# A nanobody against enterobactin synthase component D

A tryptophan sits on a helix of enterobactin synthase component D, with a serine and acidic residues just before it. That helix, the neighbouring strands and several loops form the site for this nanobody. The target comes from a Deltaproteobacteria bacterium, and the sequence may cover just one domain of it.

Target: MAGLGLKKEIKGVGIDLESFSRSVDFKIRRHVCVDSELEWLESLPTKQANRALRIIFSAKESIFKCIYPGTKTYLTFKDAAVSVNETEKNFKFIIFKSFPGIIQQGFPHGGRYSEMDKMLLTSVYI

Starting nanobody: QVQLVETGGGLVQPGGSLRLSCTASGFTAGDDFLTWYRQAPGKQRELVAVIFISRNRANYTDSVRGRFTISRDNTKNMVYLQMNSLKPEDTAVYYCNVDSNESWGQGTQVTVSS

Predicted structure:
Amino acid sequence: MAGLGLKKEIKGVGIDLESFSRSVDFKIRRHVCVDSELEWLESLPTKQANRALRIIFSAKESIFKCIYPGTKTYLTFKDAAVSVNETEKNFKFIIFKSFPGIIQQGFPHGGRYSEMDKMLLTSVYI
Amino acid sequence: QVQLVETGGGLVQPGGSLRLSCTASGFTAGDDFLTWYRQAPGKQRELVAVIFISRNRANYTDSVRGRFTISRDNTKNMVYLQMNSLKPEDTAVYYCNVDSNESWGQGTQVTVSS
């Protein structure tokens, strides 16, 4: 017996692909990250912090692509907060704005990421 | 069933402080998010603050950043919202919630008035 008792409607999907080969100016974290993310980056050694910033950036791009078709609104990076689980290669996120029928502010949703051939792929559905 | 109990509300003058408490029980957790929302008369419920329990890190909406602080008692399933420099526009019923739980507690009333 499979799947009985669980039913989920997918209202949006977003993906993003980024290259790890390109250097990224770490000071963009001030424009990309909210407080919880900045605190996380500051807790990490420099190499890991730069990698974490790239993951956050790509996750937010996936979130925006996921939400845009239904909202016709481009959010700013500060409109989302992401919590990354490096062990499971996934993340959870919330949005600080509500779009009725699409996403409620503060309600957590999931995403995943993977790394292949110096590329970072993130994906999100809601 | 998740049970949510909010306490600590009251009447306070502008510029005053209050500390709200949230007790949450009965939920099954993966990564736990604890959130505070508020709802003013005639308005939609809006997000105030969130804490990612596993990392003990918080985020705030712009309207309360610098004035409100969310914190957690690690020995109990309790979360606090310290509210400083209160303004009349902070008047609302305050609700906490956890993870993807869709039910609500009764909330706690905060009234900021001269």
């Amino acid at each position: 017996m499979a799947g009985l008792g669980l039913k989920k409607e997918i209202k949006g999907v977003g993906i993003d692909l980024e290259s790890f080969s390109r250097s990224v100016d770490f000071k963009i974290r001030r424009h990309v990250c909210v407080d919880s993310e900045l605190e996380w980056l500051e807790s990490l050694p420099t190499k890991q912090a730069n990698r974490a910033l790239r993951i956050i950036f790509s996750a937010k791009e996936s979130i925006f692509k996921c939400i845009y078709p239904g909202t016709k609104t481009y959010l700013t990076f500060k409109d989302a907060a992401v919590s990354v689980n490096e062990t499971e290669k996934n993340f959870k996120f919330i949005i600080f704005k509500s779009f009725p029928g699409i996403i409620q502010q503060g309600f957590p949703h999931g995403g995943r990421y993977s790394e292949m051939d110096k590329m970072l792929l993130t994906s999100v559905y809601i | 069933q998740v049970q949510l109990v909010e306490t600590g509300g009251g009447l306070v003058q502008p510029g005053g402080s209050l500390r709200l408490s949230c007790t949450a029980s009965g939920f099954t957790a993966g990564d736990d998010f604890l959130t505070w929302y508020r709802q003013a008369p005639g308005k939609q419920r809006e997000l105030v603050a969130v804490i990612f329990i596993s990392r003990n890190r918080a985020n705030y909406t712009d309207s309360v950043r610098g004035r409100f602080t969310i914190s957690r008692d690690n020995t109990k399933n309790m979360v606090y919202l310290q509210m400083n420099s209160l303004k009349p526009e902070d008047t609302a019923v305050y609700y906490c919630n956890v993870d993807s739980n869709e039910s609500w507690g009764q909330g706690t009333q905060v009234t900021v008035s001269s």

Every structure and effect here is computed rather than measured, with each outcome coming from a comparison of predicted interfaces. Numbering runs sequentially along each chain and follows no antibody scheme.

At the start, the nanobody's CDR2 spans the target's helix and strands, while F33 in CDR1 lies against target K92, I94 and P108. The framework joins in too: Y37 and L47 hydrogen-bond to target Q105, and R65 forms a salt bridge with target D35. Each candidate carries one mutation in the nanobody and is compared with the baseline, the best design so far.

## S100W

Putting tryptophan at position 100 in CDR3 lowers predicted affinity. The serine rests against target F107, so an aromatic partner might seem a natural fit. But the candidate has no reliable modelled pose, and crowding by the large ring is only a possible explanation.

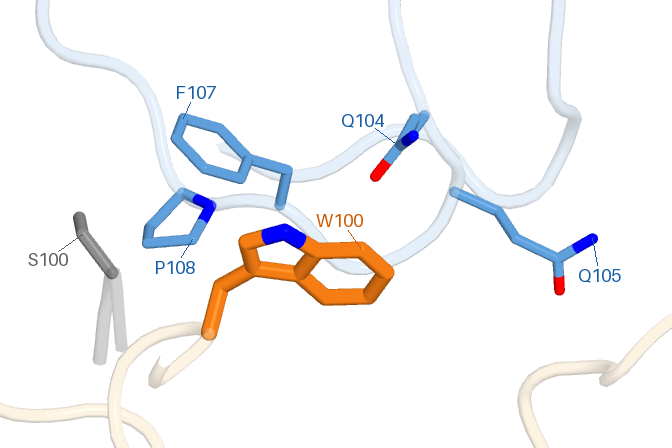
S100W beside target Q104, Q105, F107 and P108, with the old side chain in gray, the new one in orange and target residues in blue. In every panel, a dashed line is a polar contact in that particular model; some don't hold up in repeat predictions, and the text doesn't count them.

## V50I

V50I, in CDR2, is predicted to impair binding severely. Valine touches target I94, and isoleucine keeps the same greasy character with just one more carbon. Even so, the complex can no longer be modelled with confidence, which suggests there is little spare room here.

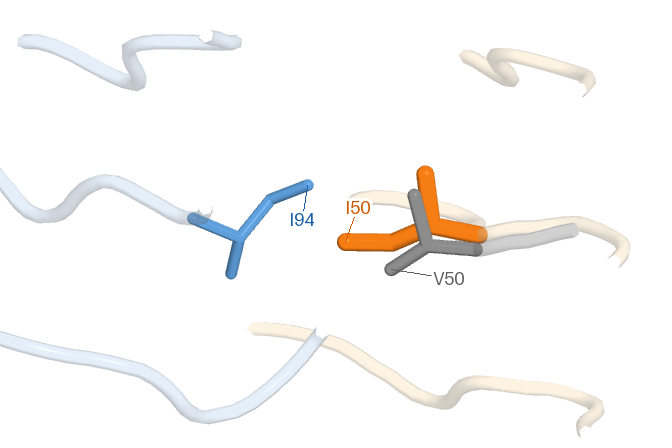
V50I with target I94.

## R55F

With R55F in CDR2, predicted affinity is much lower. The arginine lies against target W40 and hydrogen-bonds to the backbone of target V84. A phenyl ring could in principle stack with tryptophan, but it cannot donate that bond. No dependable pose emerges.

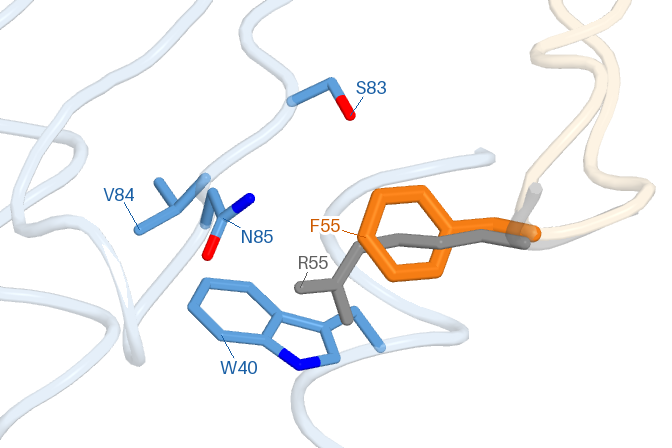
R55F near target W40, S83, V84 and N85.

## R55L

Leucine at the same position is also predicted to impair binding, though by less than phenylalanine. Again the placement of the nanobody is uncertain. Both replacements remove the charge and the side chain's hydrogen-bond donors, so arginine's long, polar reach toward target V84 probably matters.

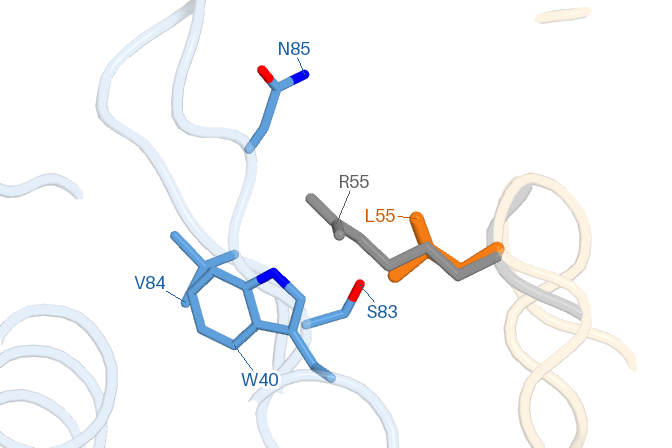
R55L with target W40, S83, V84 and N85.

## A58Y

A58Y brings a large drop in predicted affinity. This CDR2 alanine only grazes target D35 and S36, but its neighbours R57 and N59 both engage the helix. A bulky ring might disturb them, although the candidate's pose is too uncertain to show it.

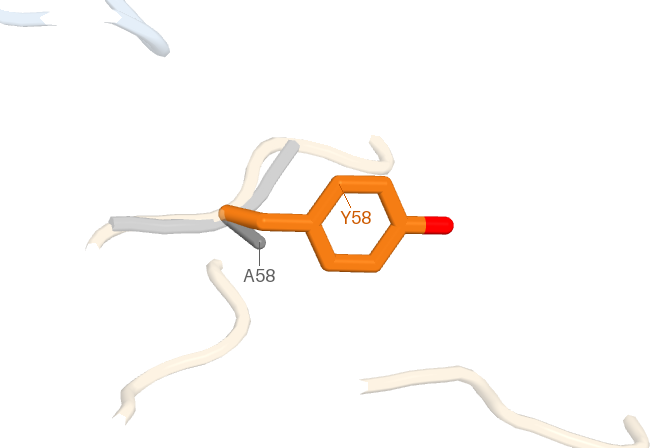
A58Y, with the variant laid onto the baseline's pose and no target residue close enough to draw.

## G30D

Predicted affinity is lower with G30D in CDR1. The glycine has no consistent target contact, whereas the aspartate's backbone hydrogen-bonds to target K92. Nanobody D32 gains a hydrogen bond to target S83, and R57 trades its contact with target W40 for a salt bridge to E39. The lost tryptophan contact may count, but these changes don't clearly explain the result.

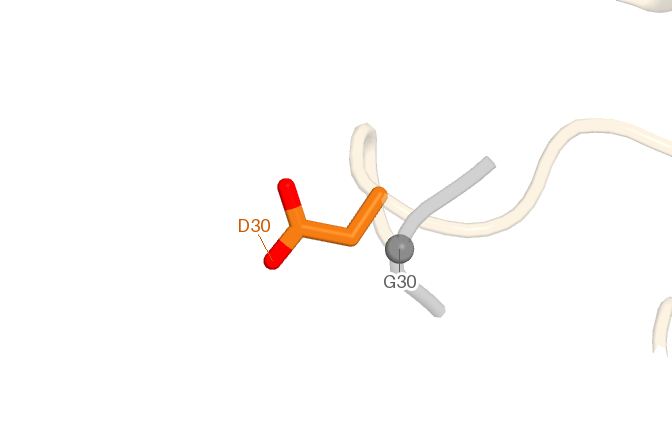
G30D, with no target residue near enough to be shown.

## S100G

S100G is predicted to improve binding. Without a side chain, position 100 only brushes target F107 and P108, while nanobody D32 picks up a hydrogen bond to target S83. Since tryptophan did worse, a plausible reading is that a small or flexible residue lets CDR3 settle beside this target loop. S100G becomes part of the baseline.

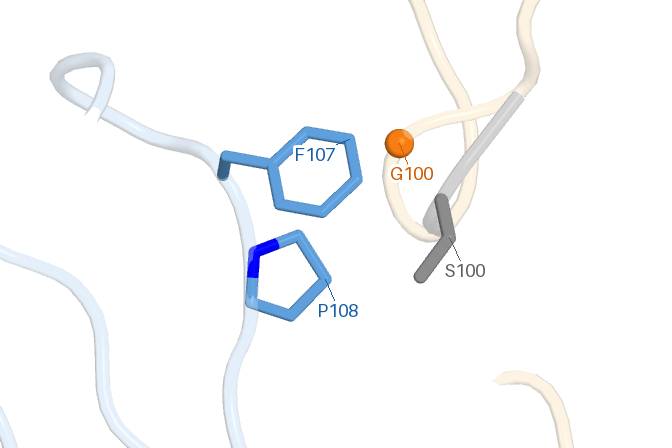
S100G next to target F107 and P108.

## D99L

Replacing D99 in CDR3 with leucine makes predicted affinity much lower. In the baseline, the aspartate forms a salt bridge with target K92. Leucine is similar in size but cannot balance the lysine's charge, and the candidate yields no trustworthy pose. Losing that pairing is a likely contributor.

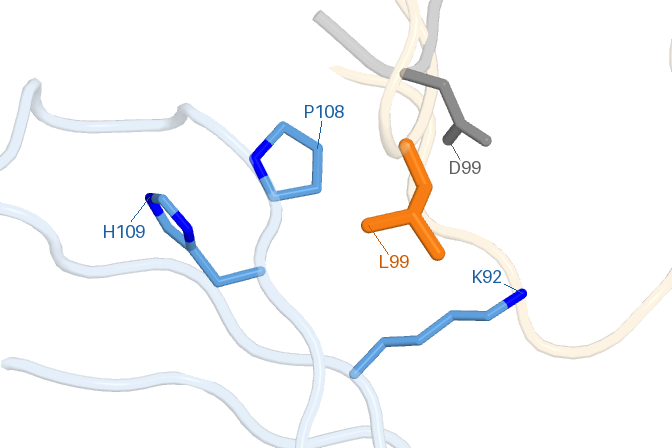
D99L with target K92, P108 and H109.

## F33V

For F33V in CDR1, predicted affinity is much higher. Phenylalanine touches target K92, F93, I94 and P108, and valine keeps only the proline contact. Nanobody F52 also loses contact with target S36 and V82, and D32 gives up its bond to S83.

In exchange, the framework engages the target loop more fully, with T35 meeting target G106 and Y37 resting against Q105. The large ring may have been propping the two surfaces apart. The baseline now carries S100G and F33V.

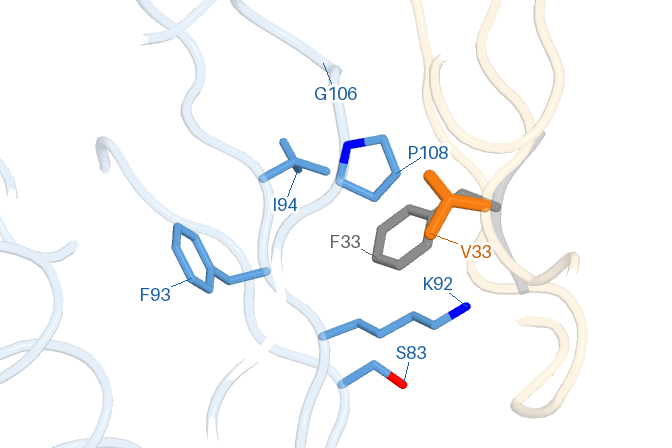
F33V among target S83, K92, F93, I94, G106 and P108.

## G100W

Tryptophan at position 100, this time in place of glycine, is predicted to impair binding. Where glycine only skims the target loop, the ring lies against target Q104 and F107. Nanobody V50 gains contact with target F96, but T35 loses G106. Tryptophan has now fallen short on two backgrounds, perhaps because its bulk shifts the way the loop meets the nanobody.

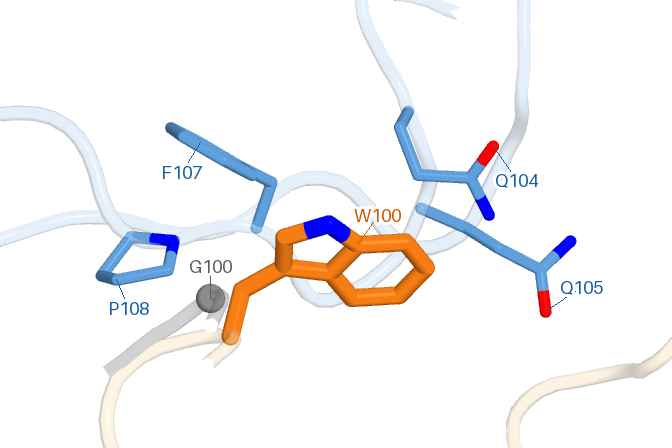
G100W alongside target Q104, Q105, F107 and P108.

## N59Y

N59Y in CDR2 sharply lowers predicted affinity. Asparagine touches target V34, S36 and F96 and makes hydrogen bonds to S36, including its backbone. Tyrosine keeps all of this and adds target A81, so the local contacts don't account for the drop.

Further away, nanobody Y37 shifts from lying against target Q105 to contacting Q104 and the F107 backbone. D32 loses target K92, and T35 loses G106. The ring seems to fit only at the price of rearranging the wider interface.

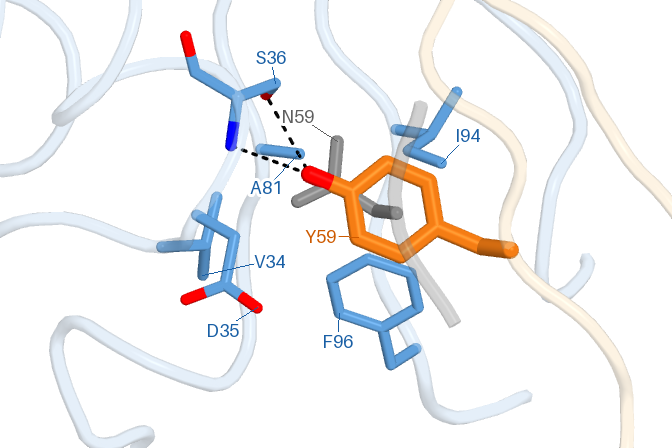
N59Y with target V34, D35, S36, A81, I94 and F96.

## A58N

Predicted affinity is far lower with A58N. Like alanine, asparagine hardly reaches the target, but its neighbours change. Nanobody R57 loses target W40, and N59 loses both V34 and its bond to the S36 backbone, while F52 gains K92. Taken with A58Y, this suggests position 58 must stay small for the residues on either side to sit well.

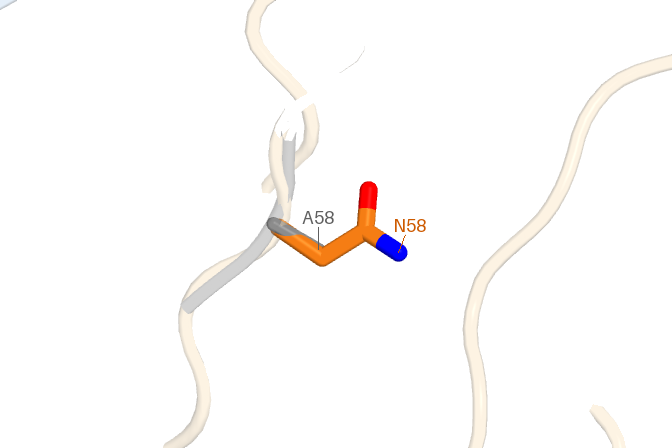
A58N, with no target residue within drawing distance.

## N59I

Isoleucine at position 59 is predicted to impair binding greatly. It keeps only the contact with target F96, dropping V34 and the hydrogen bonds to S36. Nanobody R65 also loses its salt bridge to target D35, and Y37 shifts toward the F107 backbone, as it does with N59Y. Tyrosine keeps the hydrogen bonds and still fares badly, so asparagine's value probably lies in being both compact and polar.

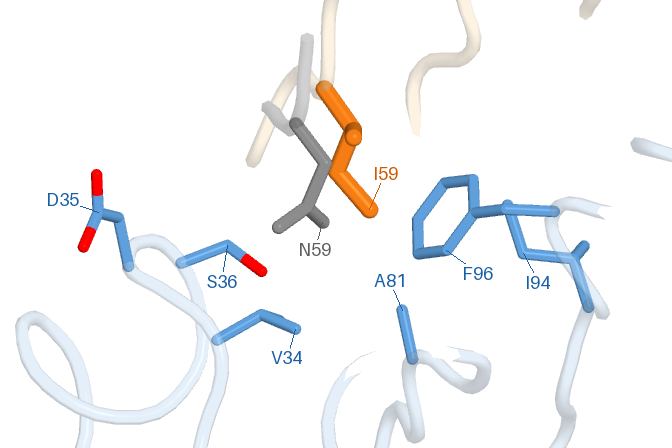
N59I surrounded by target V34, D35, S36, A81, I94 and F96.

## G30Y

G30Y leaves predicted affinity about the same. In the current baseline, the G30 backbone hydrogen-bonds to target K92. Tyrosine makes no lasting contact, but the backbone of nanobody D31 takes over the bond. That may offset the loss of D32's contact with target K92 and T35's with G106. The baseline keeps its glycine.

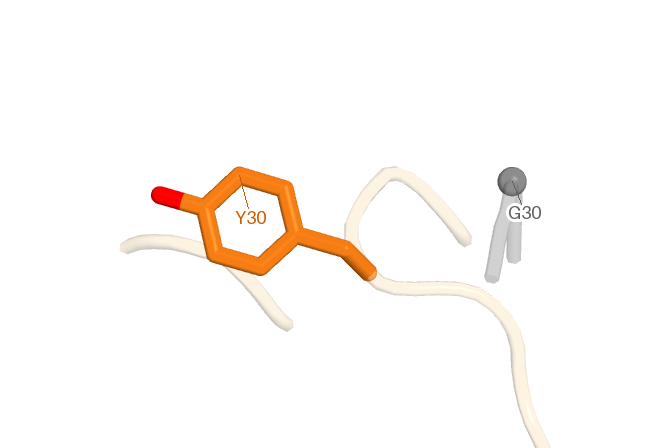
G30Y, with the old binder laid onto the new pose and no target residue close enough to draw.

## F52M

F52M, in CDR2, results in much lower predicted affinity. Phenylalanine covers target A81 and S83 on a strand, and methionine keeps both while also reaching F93 and I94. CDR1 rearranges: D31 bonds to target N85 and K92, while G30 and D32 lose K92. Nanobody T35 also leaves target G106. A flexible chain may touch more residues yet seat the nanobody less well than a flat ring.

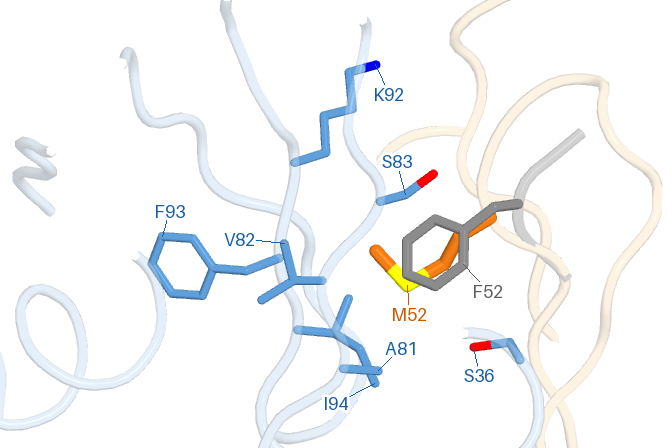
F52M with target S36, A81, V82, S83, K92, F93 and I94.

## F52N

Asparagine at position 52 is likewise predicted to impair binding severely. This small, polar side chain offers little to replace the ring's cover over target A81 and S83, and no convincing pose is found. Since hydrophobic methionine also does poorly, the ring's shape probably matters as well as its greasiness.

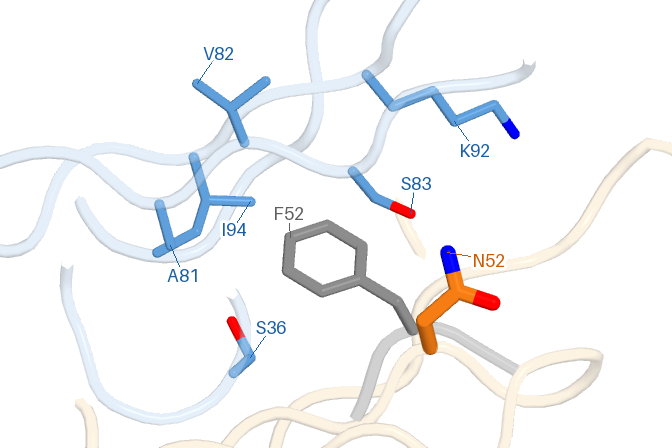
F52N laid onto the baseline's pose, with target S36, A81, V82, S83, K92 and I94.

## G30A

With G30A, predicted affinity is essentially unchanged. Glycine's backbone bond to target K92 gives way to a glancing contact, so that bond appears dispensable. Position 30 tolerates both alanine and tyrosine on this baseline, although aspartate was unfavorable in the starting design. The glycine stays.

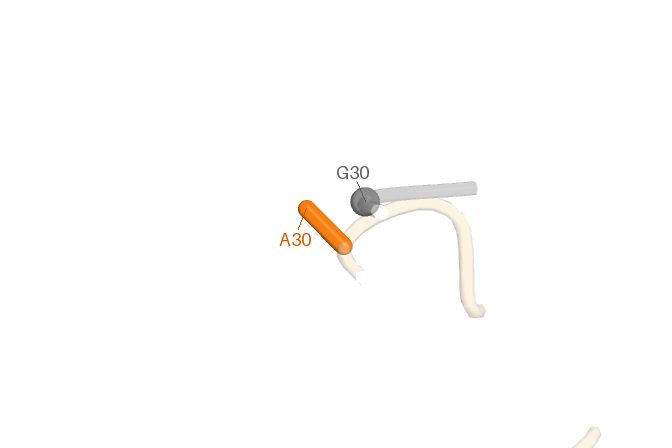
G30A, with no target residue near enough to appear.

## V50T

V50T raises predicted affinity. Threonine has nearly the shape of valine, with a hydroxyl in place of a methyl, and firm contact with target I94 becomes a light touch on I94 and F96. Nanobody F52 regains target V82, while T35 and L47 lose G106.

No new hydrogen bond explains the gain. Given the result for isoleucine, slightly less hydrophobic bulk here may let F52 settle onto the strand. V50T joins the baseline.

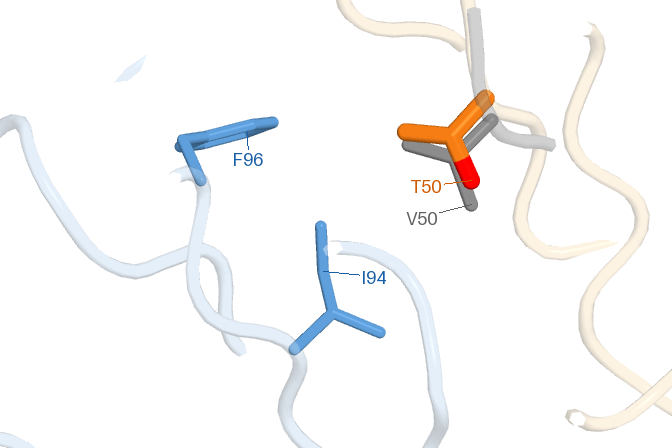
V50T beside target I94 and F96.

## E102K

E102K in CDR3 makes no appreciable difference to predicted affinity. Neither glutamate nor lysine holds a consistent contact with the target, which probably explains why reversing the charge matters so little. The mutation is not carried forward.

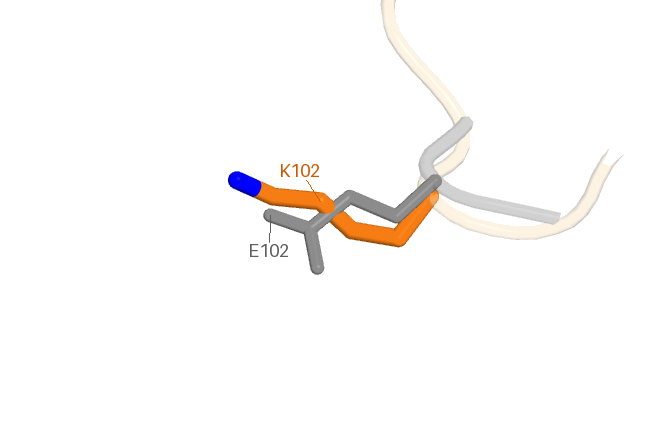
E102K, with no target residue close enough to be drawn.

## The final design

The best design combines F33V, V50T and S100G. Its predicted affinity is much higher than that of the starting nanobody, and its interface is modelled with confidence.

Final nanobody: QVQLVETGGGLVQPGGSLRLSCTASGFTAGDDVLTWYRQAPGKQRELVATIFISRNRANYTDSVRGRFTISRDNTKNMVYLQMNSLKPEDTAVYYCNVDGNESWGQGTQVTVSS

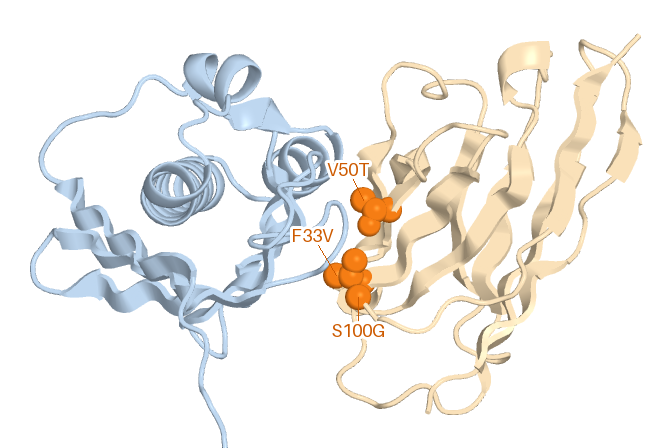
The whole final complex, with the target in pale blue, the nanobody in pale orange and the side chains that differ from the start as orange spheres.

## What this target wants

Along the target's helix and strands, the predictions favor keeping the CDR2 side chains that carry the interface. F52 lays an aromatic ring over target A81, V82 and S83. R55 reaches the target V84 backbone, and compact, polar N59 bonds to target D35 and S36 while touching V34 and F96. R57 lies against target W40 and pairs with E39, and framework R65 pairs with target D35, though neither arginine was mutated.

At the target loop from Q105 to P108, the predictions favor leaving room. Valine at nanobody position 33 and glycine at 100 accompany a fit in which framework Y37 and L47 hold target Q105 and W104 meets F107. Position 50, facing target I94, does best with threonine, and 58 with alanine. Aspartate is preferred to leucine at 99, although in the final model it touches target P108 and no longer forms the salt bridge to K92.

The changes to avoid are added bulk at nanobody positions 50, 58, 59 and 100, hydrophobic replacements for R55, N59 or D99, and loss of the F52 ring. Positions 30 and 102 are more forgiving, but offer no predicted gain. Every improvement in predicted affinity comes from a smaller or less hydrophobic side chain that makes less direct contact, which suggests that the overall fit counts for more here than how much any one residue touches.